# Substitutions in an antibody Fv against a DUF3349 domain-containing protein

The target is a DUF3349 domain-containing protein from Pseudomonadota: MGKKLSPEQNDLYKRVDEVLHYLWDPIGVSGVPEARDEYHSYLPVVFSMLIRDCPKNEISEYLVNIEVDSMGLPKNKINADSIADLLIQWKAKIFE

The starting Fv, with heavy (HC) and light (LC) chains each numbered sequentially: VH: QVQLVQSEAEVKKPGSSVKVSCKASGGDDSFYFDSWVRQAPGQGLEWMGGILLVFGRTNYAQKFQGRVTITADKSTSTAYMELSSLRSEDTAVYYCARRDLLSGSRSYDDETYWGQGTLVTVSS VL: DIQMTQSPSSLSASVGDRVTITCRASQSIIKYLNWYQQKPGKAPKLLIYAASNLASGVPSRFSGSGSGTDFTLTISSLQPEDFATYYCQQFYNLRITFGQGTKVEIK

All structures here are computed rather than measured, so every effect on binding is a prediction.

## HC Y108→W and LC S28→Q

The thing to know about HC Y108→W with LC S28→Q is that the pair leaves predicted binding about the same. In CDR-L1, Q28 keeps the backbone hydrogen bond to target D69 but trades serine's bonds to target N65 for packing. In CDR-H3, either ring at 108 only grazes the target, while HC L101, S103 and R106 lose their backbone bonds to target R52. The contacts do not explain why these losses cost so little. The starting Fv remains the working design.

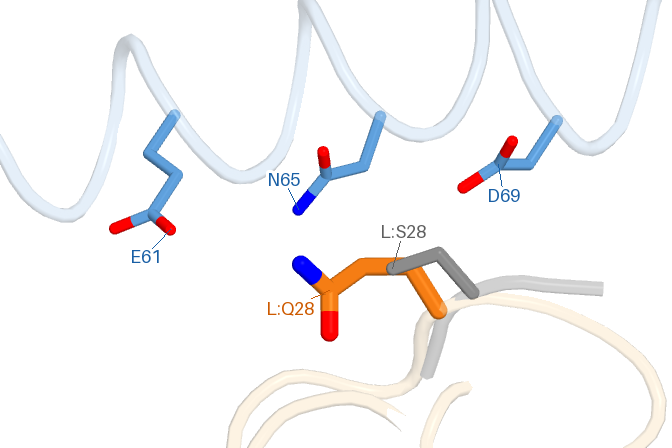
LC S28→Q near target E61, N65 and D69, with the old side chain gray, the new one orange and target residues blue. Dashes in these pictures mark polar contacts in a single prediction; the discussion ignores those that don't recur across predictions.

## LC Y32→M and LC Y92→F

The mutant carrying LC Y32→M and Y92→F is classed as enhancing predicted affinity. LC M32 rests against target Y62, as the tyrosine did. In CDR-L3, F92 gives up the hydroxyl's hydrogen bonds to target N65 and the I66 backbone, yet still lies against target Y62, N65 and I66. This suggests that the ring matters more than its hydroxyl, although neither substitution can be credited alone. Both enter the working design.

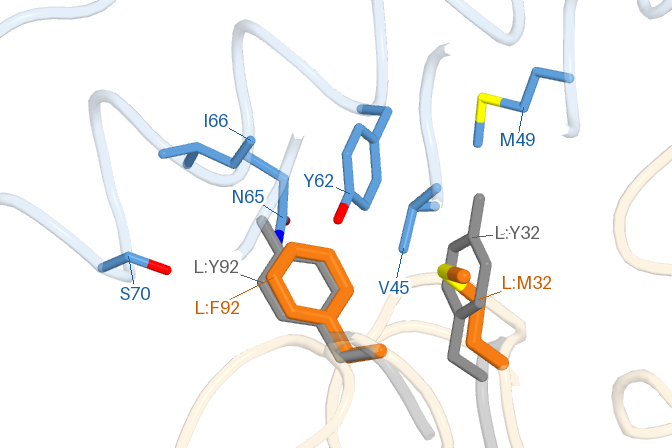
LC Y92→F and Y32→M with target V45, M49, Y62, N65 and I66.

## LC I30→Q and LC F92→I

Consider LC I30→Q with F92→I, which greatly worsens modeled binding. In the working design, LC I30 contacts target E61, Y62 and N65, and LC F92 covers an overlapping patch of the helix. The variant has no reliable bound structure, so its contacts are unknown. A polar amide at 30 and the loss of the ring at 92 may together strip that patch of nonpolar cover. Neither is kept.

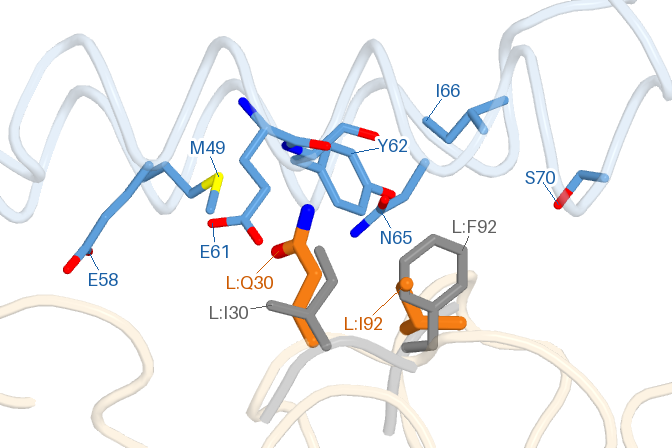
LC I30→Q and F92→I near target E61, Y62, N65 and I66.

## LC I30→P and LC F92→L

The point about LC I30→P with F92→L is that the pair sharply weakens the predicted interaction. The same packing around target Y62 and N65 is at stake, and again the complex cannot be modeled with confidence. Proline may distort the CDR-L1 backbone, while leucine, though hydrophobic, lacks phenylalanine's flat face. The working design is unchanged.

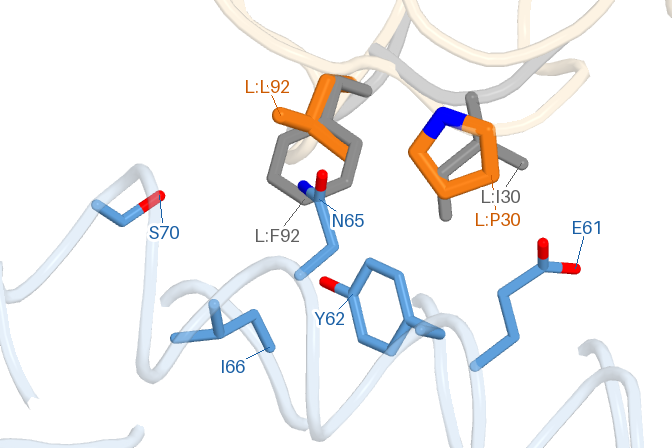
LC F92→L and I30→P beside target E61, Y62, N65 and I66.

## HC L102→M and LC I29→E

For the mutant HC L102→M with LC I29→E, the predicted classification is strongly affinity-reducing. Beforehand, HC L102 sits against target F47, S48 and I51, and LC I29 only brushes target N65. No dependable arrangement emerges afterward. Residue 29 commonly points inward to support CDR-L1, so a charge there could unsettle the loop, but the methionine may share the blame. Both are discarded.

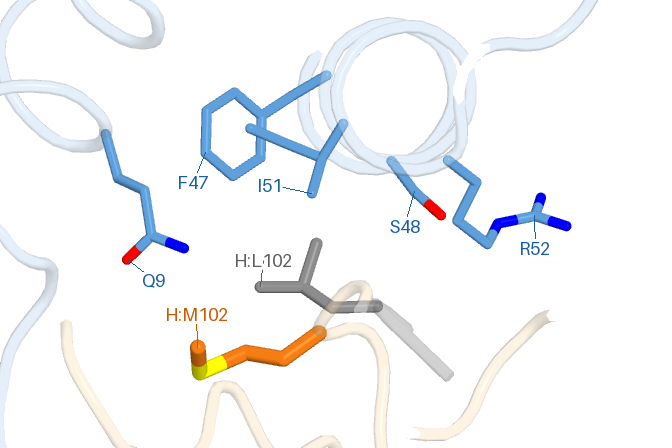
HC L102→M, laid onto the earlier design's pose, with target Q9, F47, S48, I51 and R52.

## LC I30→L and LC N93→S

Consider LC I30→L with N93→S, which is expected to improve binding. LC L30 meets the same target residues as isoleucine: E61, Y62 and N65. Where LC N93 scarcely reaches target S41, serine fits against both S41 and Y42. Its neighbors also engage, with LC F92 reaching target Y42 and LC L94 forming a backbone-to-backbone hydrogen bond with target S41. The smaller side chain may let CDR-L3 settle closer, though leucine may contribute too. Both join the working design.

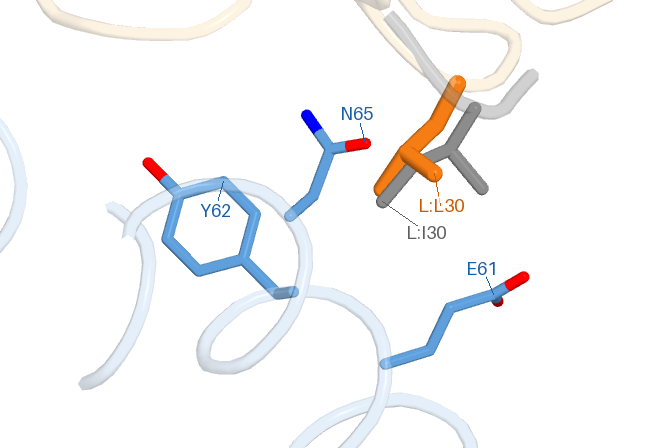
LC I30→L with target E61, Y62 and N65.

## LC S28→H and LC F92→N

What matters about LC S28→H with F92→N is that the computed interaction becomes much weaker. LC H28 loses the side-chain hydrogen bond to target N65 and the backbone bond to target D69. LC N92 keeps its backbone bond to target Y62 and adds a bond to N65, but the ring's packing against target Y42, Y62, N65 and I66 disappears. The new polar contact appears to be poor compensation, and the pair is dropped.

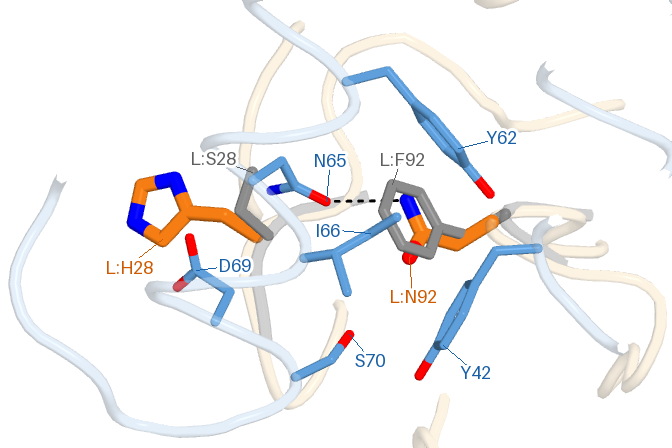
LC F92→N and S28→H among target Y42, Y62, N65, I66 and D69.

## HC L102→W and LC F92→I

The mutant combining HC L102→W and LC F92→I is classed as greatly reducing predicted affinity. HC W102 leaves target S48, keeps I51 and spreads onto L5, Q9 and F47. LC I92 retains only target Y62 from the ring's broad patch. Elsewhere, HC Y108 gains a hydrogen bond to target E61, while HC F31 loses target L5 and HC L101 loses its bond to target R52. Tryptophan may crowd its neighbors while isoleucine underfills its site. Neither is carried forward.

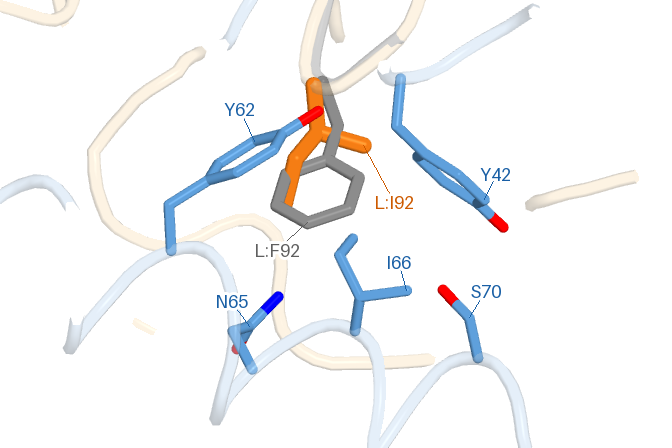
LC F92→I with target Y42, Y62, N65, I66 and S70.

## HC Y108→V and LC L30→I

Consider HC Y108→V with LC L30→I, which worsens predicted binding. HC Y108 leans on target M49, whereas valine makes no lasting contact. Target R52 also loses its backbone bonds from HC L101 and S103 and its salt bridge with HC D110. LC I30 touches the same residues as leucine. A looser CDR-H3 is one possible cause, but similar backbone bonds vanish without net cost in the HC W108 design, so the shape at LC 30 may matter too. The working design stands.

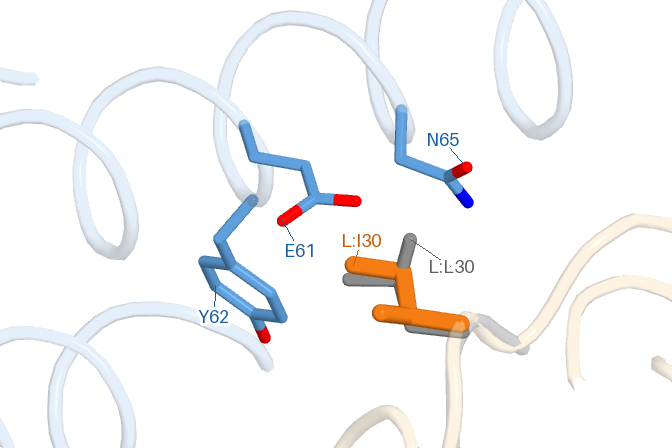
LC L30→I beside target E61, Y62 and N65.

## HC L53→T

The thing to know about HC L53→T is that it leaves the modeled interaction essentially alone. This CDR-H2 leucine skims target M1 and G2. Threonine's hydroxyl bonds to the target G2 backbone, while neighboring HC V54 loses contact with target L5. The gain and loss may cancel, or a bond to a probably mobile chain end may be worth little. Leucine stays.

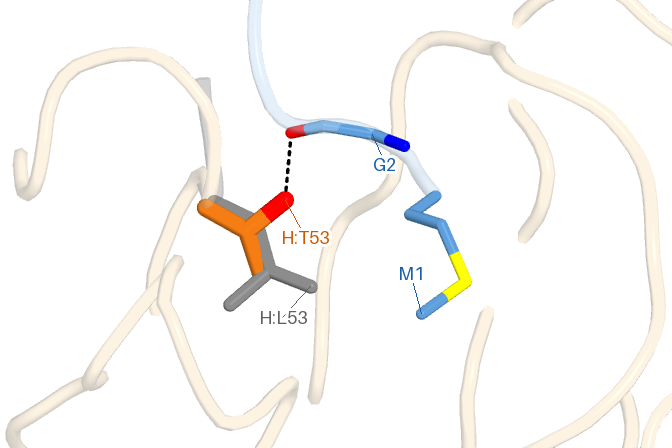
HC L53→T near target M1 and G2.

## HC S103→P and LC I29→K

For HC S103→P with LC I29→K, the computed classification is strongly affinity-reducing. HC S103 bonds to target R52 through its backbone, and LC I29 hardly meets target N65. The variant cannot be placed reliably on the target. Proline may restrict the shape of CDR-H3, and lysine, like glutamate before it, puts a charge where CDR-L1 may need a hydrophobic support. Both are set aside.

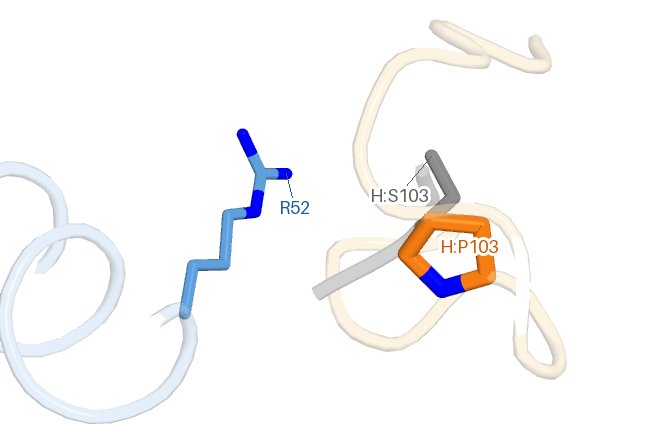
HC S103→P, laid onto the earlier design's pose, with target R52.

## HC L101→V and HC L102→E

Consider HC L101→V with L102→E, which is predicted to make binding far worse. The HC L101 backbone bonds to target S48 and R52, and HC L102 lies against target S48 and I51. With no trustworthy model of the new complex, the cause is uncertain. Branched valine could shift the backbone, and glutamate would be costly to bury beside target I51. The working design keeps both leucines.

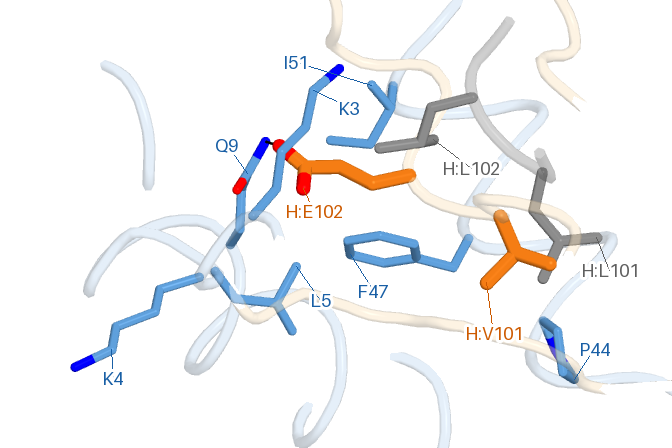
HC L102→E and L101→V with target residues including L5, Q9, P44, F47 and I51.

## HC S105→A

The point about HC S105→A is that it makes little difference to the predicted interaction. Serine and alanine both have only glancing contact with target R52, so the hydroxyl at this CDR-H3 position seems dispensable. The substitution is not adopted.

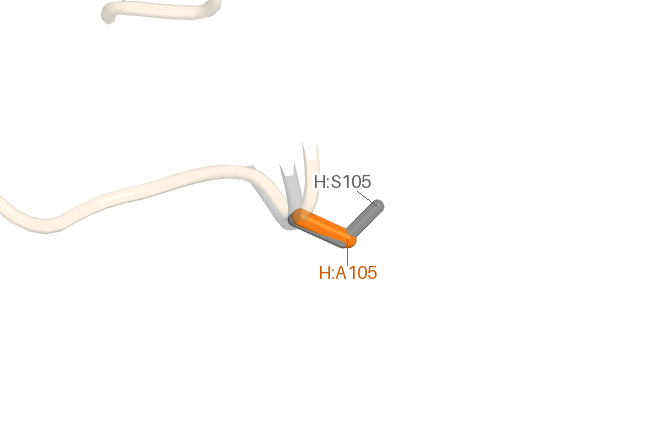
HC S105→A, with no target residue close enough to be drawn.

## LC S93→L

The mutant LC S93→L is classed as greatly reducing modeled affinity. Serine nestles against target S41 and Y42, whereas the leucine design yields no convincing bound structure. Here the loss belongs to a single substitution. Leucine is probably too bulky or too nonpolar for a spot that accepts serine and asparagine. Serine is retained.

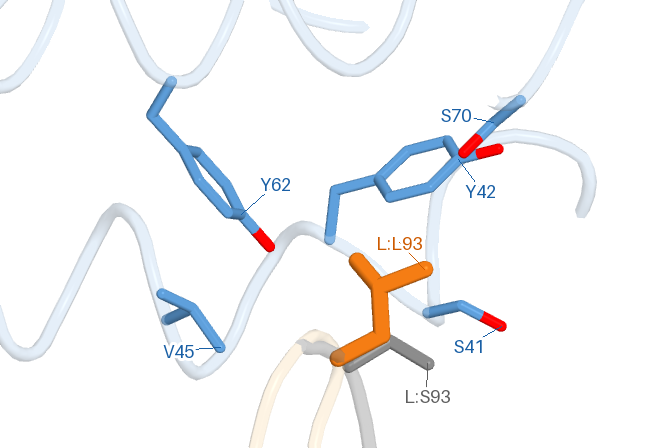
LC S93→L with target S41, Y42, V45, Y62 and S70.

## HC Y32→F

Consider HC Y32→F, which leaves expected binding about where it is. Either ring at this CDR-H1 position rests on target G2, suggesting that the hydroxyl adds little. Framework residue HC S77 gains a hydrogen bond to the target M1 backbone without evident benefit. The working design keeps tyrosine.

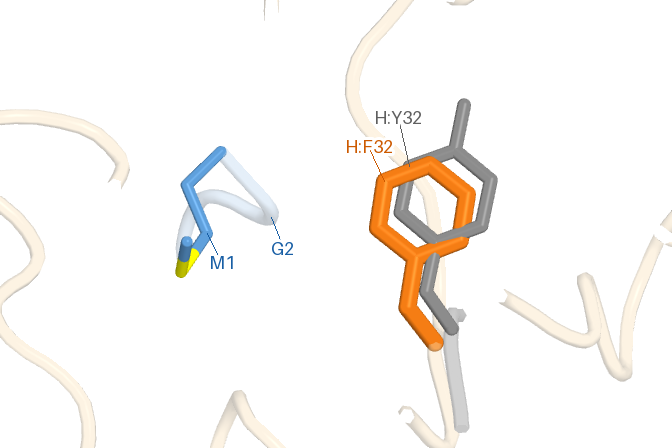
HC Y32→F beside target M1 and G2.

## LC M32→Y and LC S93→N

What matters about LC M32→Y with S93→N is that restoring these starting residues weakens the predicted interaction. LC Y32 still contacts target Y62, and LC N93 contacts target S41 and Y42 as serine does. The losses lie elsewhere: LC F92 leaves target Y42, and HC D110 loses its salt bridge with target R52. This fits the idea that serine helps seat CDR-L3, although the tyrosine's effect cannot be separated. Neither reversion is kept.

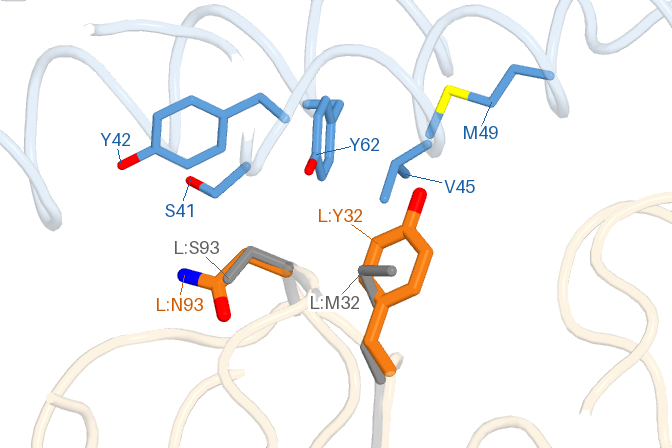
LC S93→N and M32→Y with target S41, Y42, V45, M49 and Y62.

## HC S30→H and LC S28→N

For HC S30→H with LC S28→N, the predicted classification is strongly affinity-reducing. HC S30 lightly touches target G2 and K3, and histidine just grazes K3. LC N28 still hydrogen-bonds to target N65 and lies against N65 and D69, but its backbone bonds to both are gone. The bond to target D69 survives with the tolerated LC Q28 and is missing with LC H28, so it may be important, though each case includes a second substitution. Both serines stay.

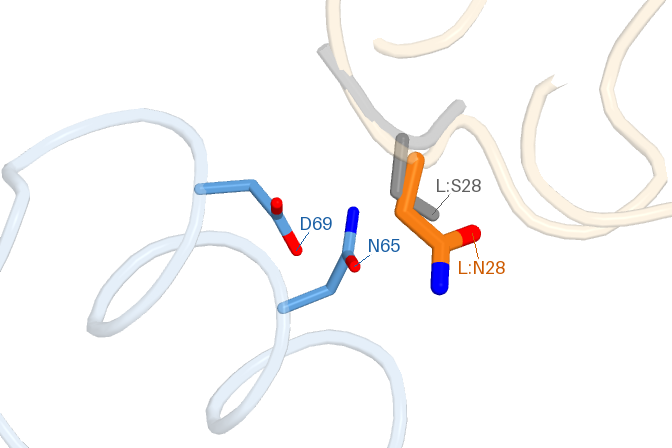
LC S28→N near target N65 and D69.

## LC M32→F

Consider LC M32→F, which improves computed binding. Phenylalanine preserves methionine's contact with target Y62 and also reaches target V45. A rigid, nonpolar ring plausibly bridges these hydrophobic side chains better than a flexible chain does. Tyrosine here contacts only target Y62 in earlier designs, so the absence of a hydroxyl may matter as well. The substitution enters the working design.

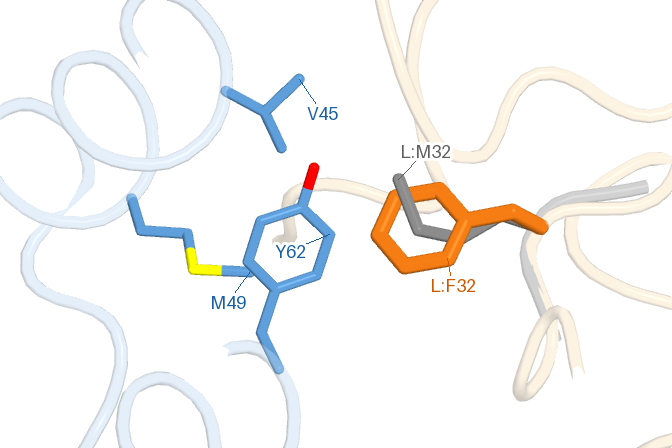
LC M32→F with target V45, M49 and Y62.

## LC I30→L, Y32→F, Y92→F and N93→S together

The best design overall carries these four LC substitutions and an unchanged HC. It is predicted to bind far better than the starting Fv, and its interface is modeled with confidence.

Its sequence is: VH: QVQLVQSEAEVKKPGSSVKVSCKASGGDDSFYFDSWVRQAPGQGLEWMGGILLVFGRTNYAQKFQGRVTITADKSTSTAYMELSSLRSEDTAVYYCARRDLLSGSRSYDDETYWGQGTLVTVSS VL: DIQMTQSPSSLSASVGDRVTITCRASQSILKFLNWYQQKPGKAPKLLIYAASNLASGVPSRFSGSGSGTDFTLTISSLQPEDFATYYCQQFFSLRITFGQGTKVEIK

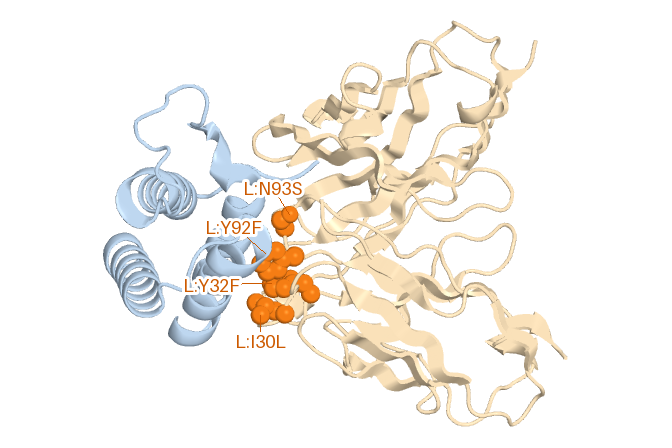
The whole final complex, with the target pale blue, the binder pale orange and the side chains that differ from the start as orange spheres.

## What this target wants from a binder

The predictions favor nonpolar packing around target Y62: leucine at LC 30, phenylalanine at LC 32 reaching target V45, and phenylalanine at LC 92 spanning target Y42, Y62, N65 and I66. Only the gain at LC 32 is isolated by a single substitution. Beside this cluster they favor small polar residues, with LC S93 against target S41 and Y42, and LC S28 bonding to target N65 and D69.

On the HC, the favored design keeps F31 and F55 against target L5 and Y13, and L102 against target S48 and I51. The CDR-H3 backbone and HC D110 hold target R52, while HC R106 pairs with target E58. The substitutions tried at HC 32, 53 and 105 make little predicted difference.

The predictions argue most directly against leucine at LC 93. They also disfavor every design with a nonaromatic residue at LC 92, a charge at LC 29, glutamine or proline at LC 30, histidine or asparagine at LC 28, a replacement for HC L102, or proline at HC 103. These latter warnings come from paired substitutions, so each residue's share remains uncertain.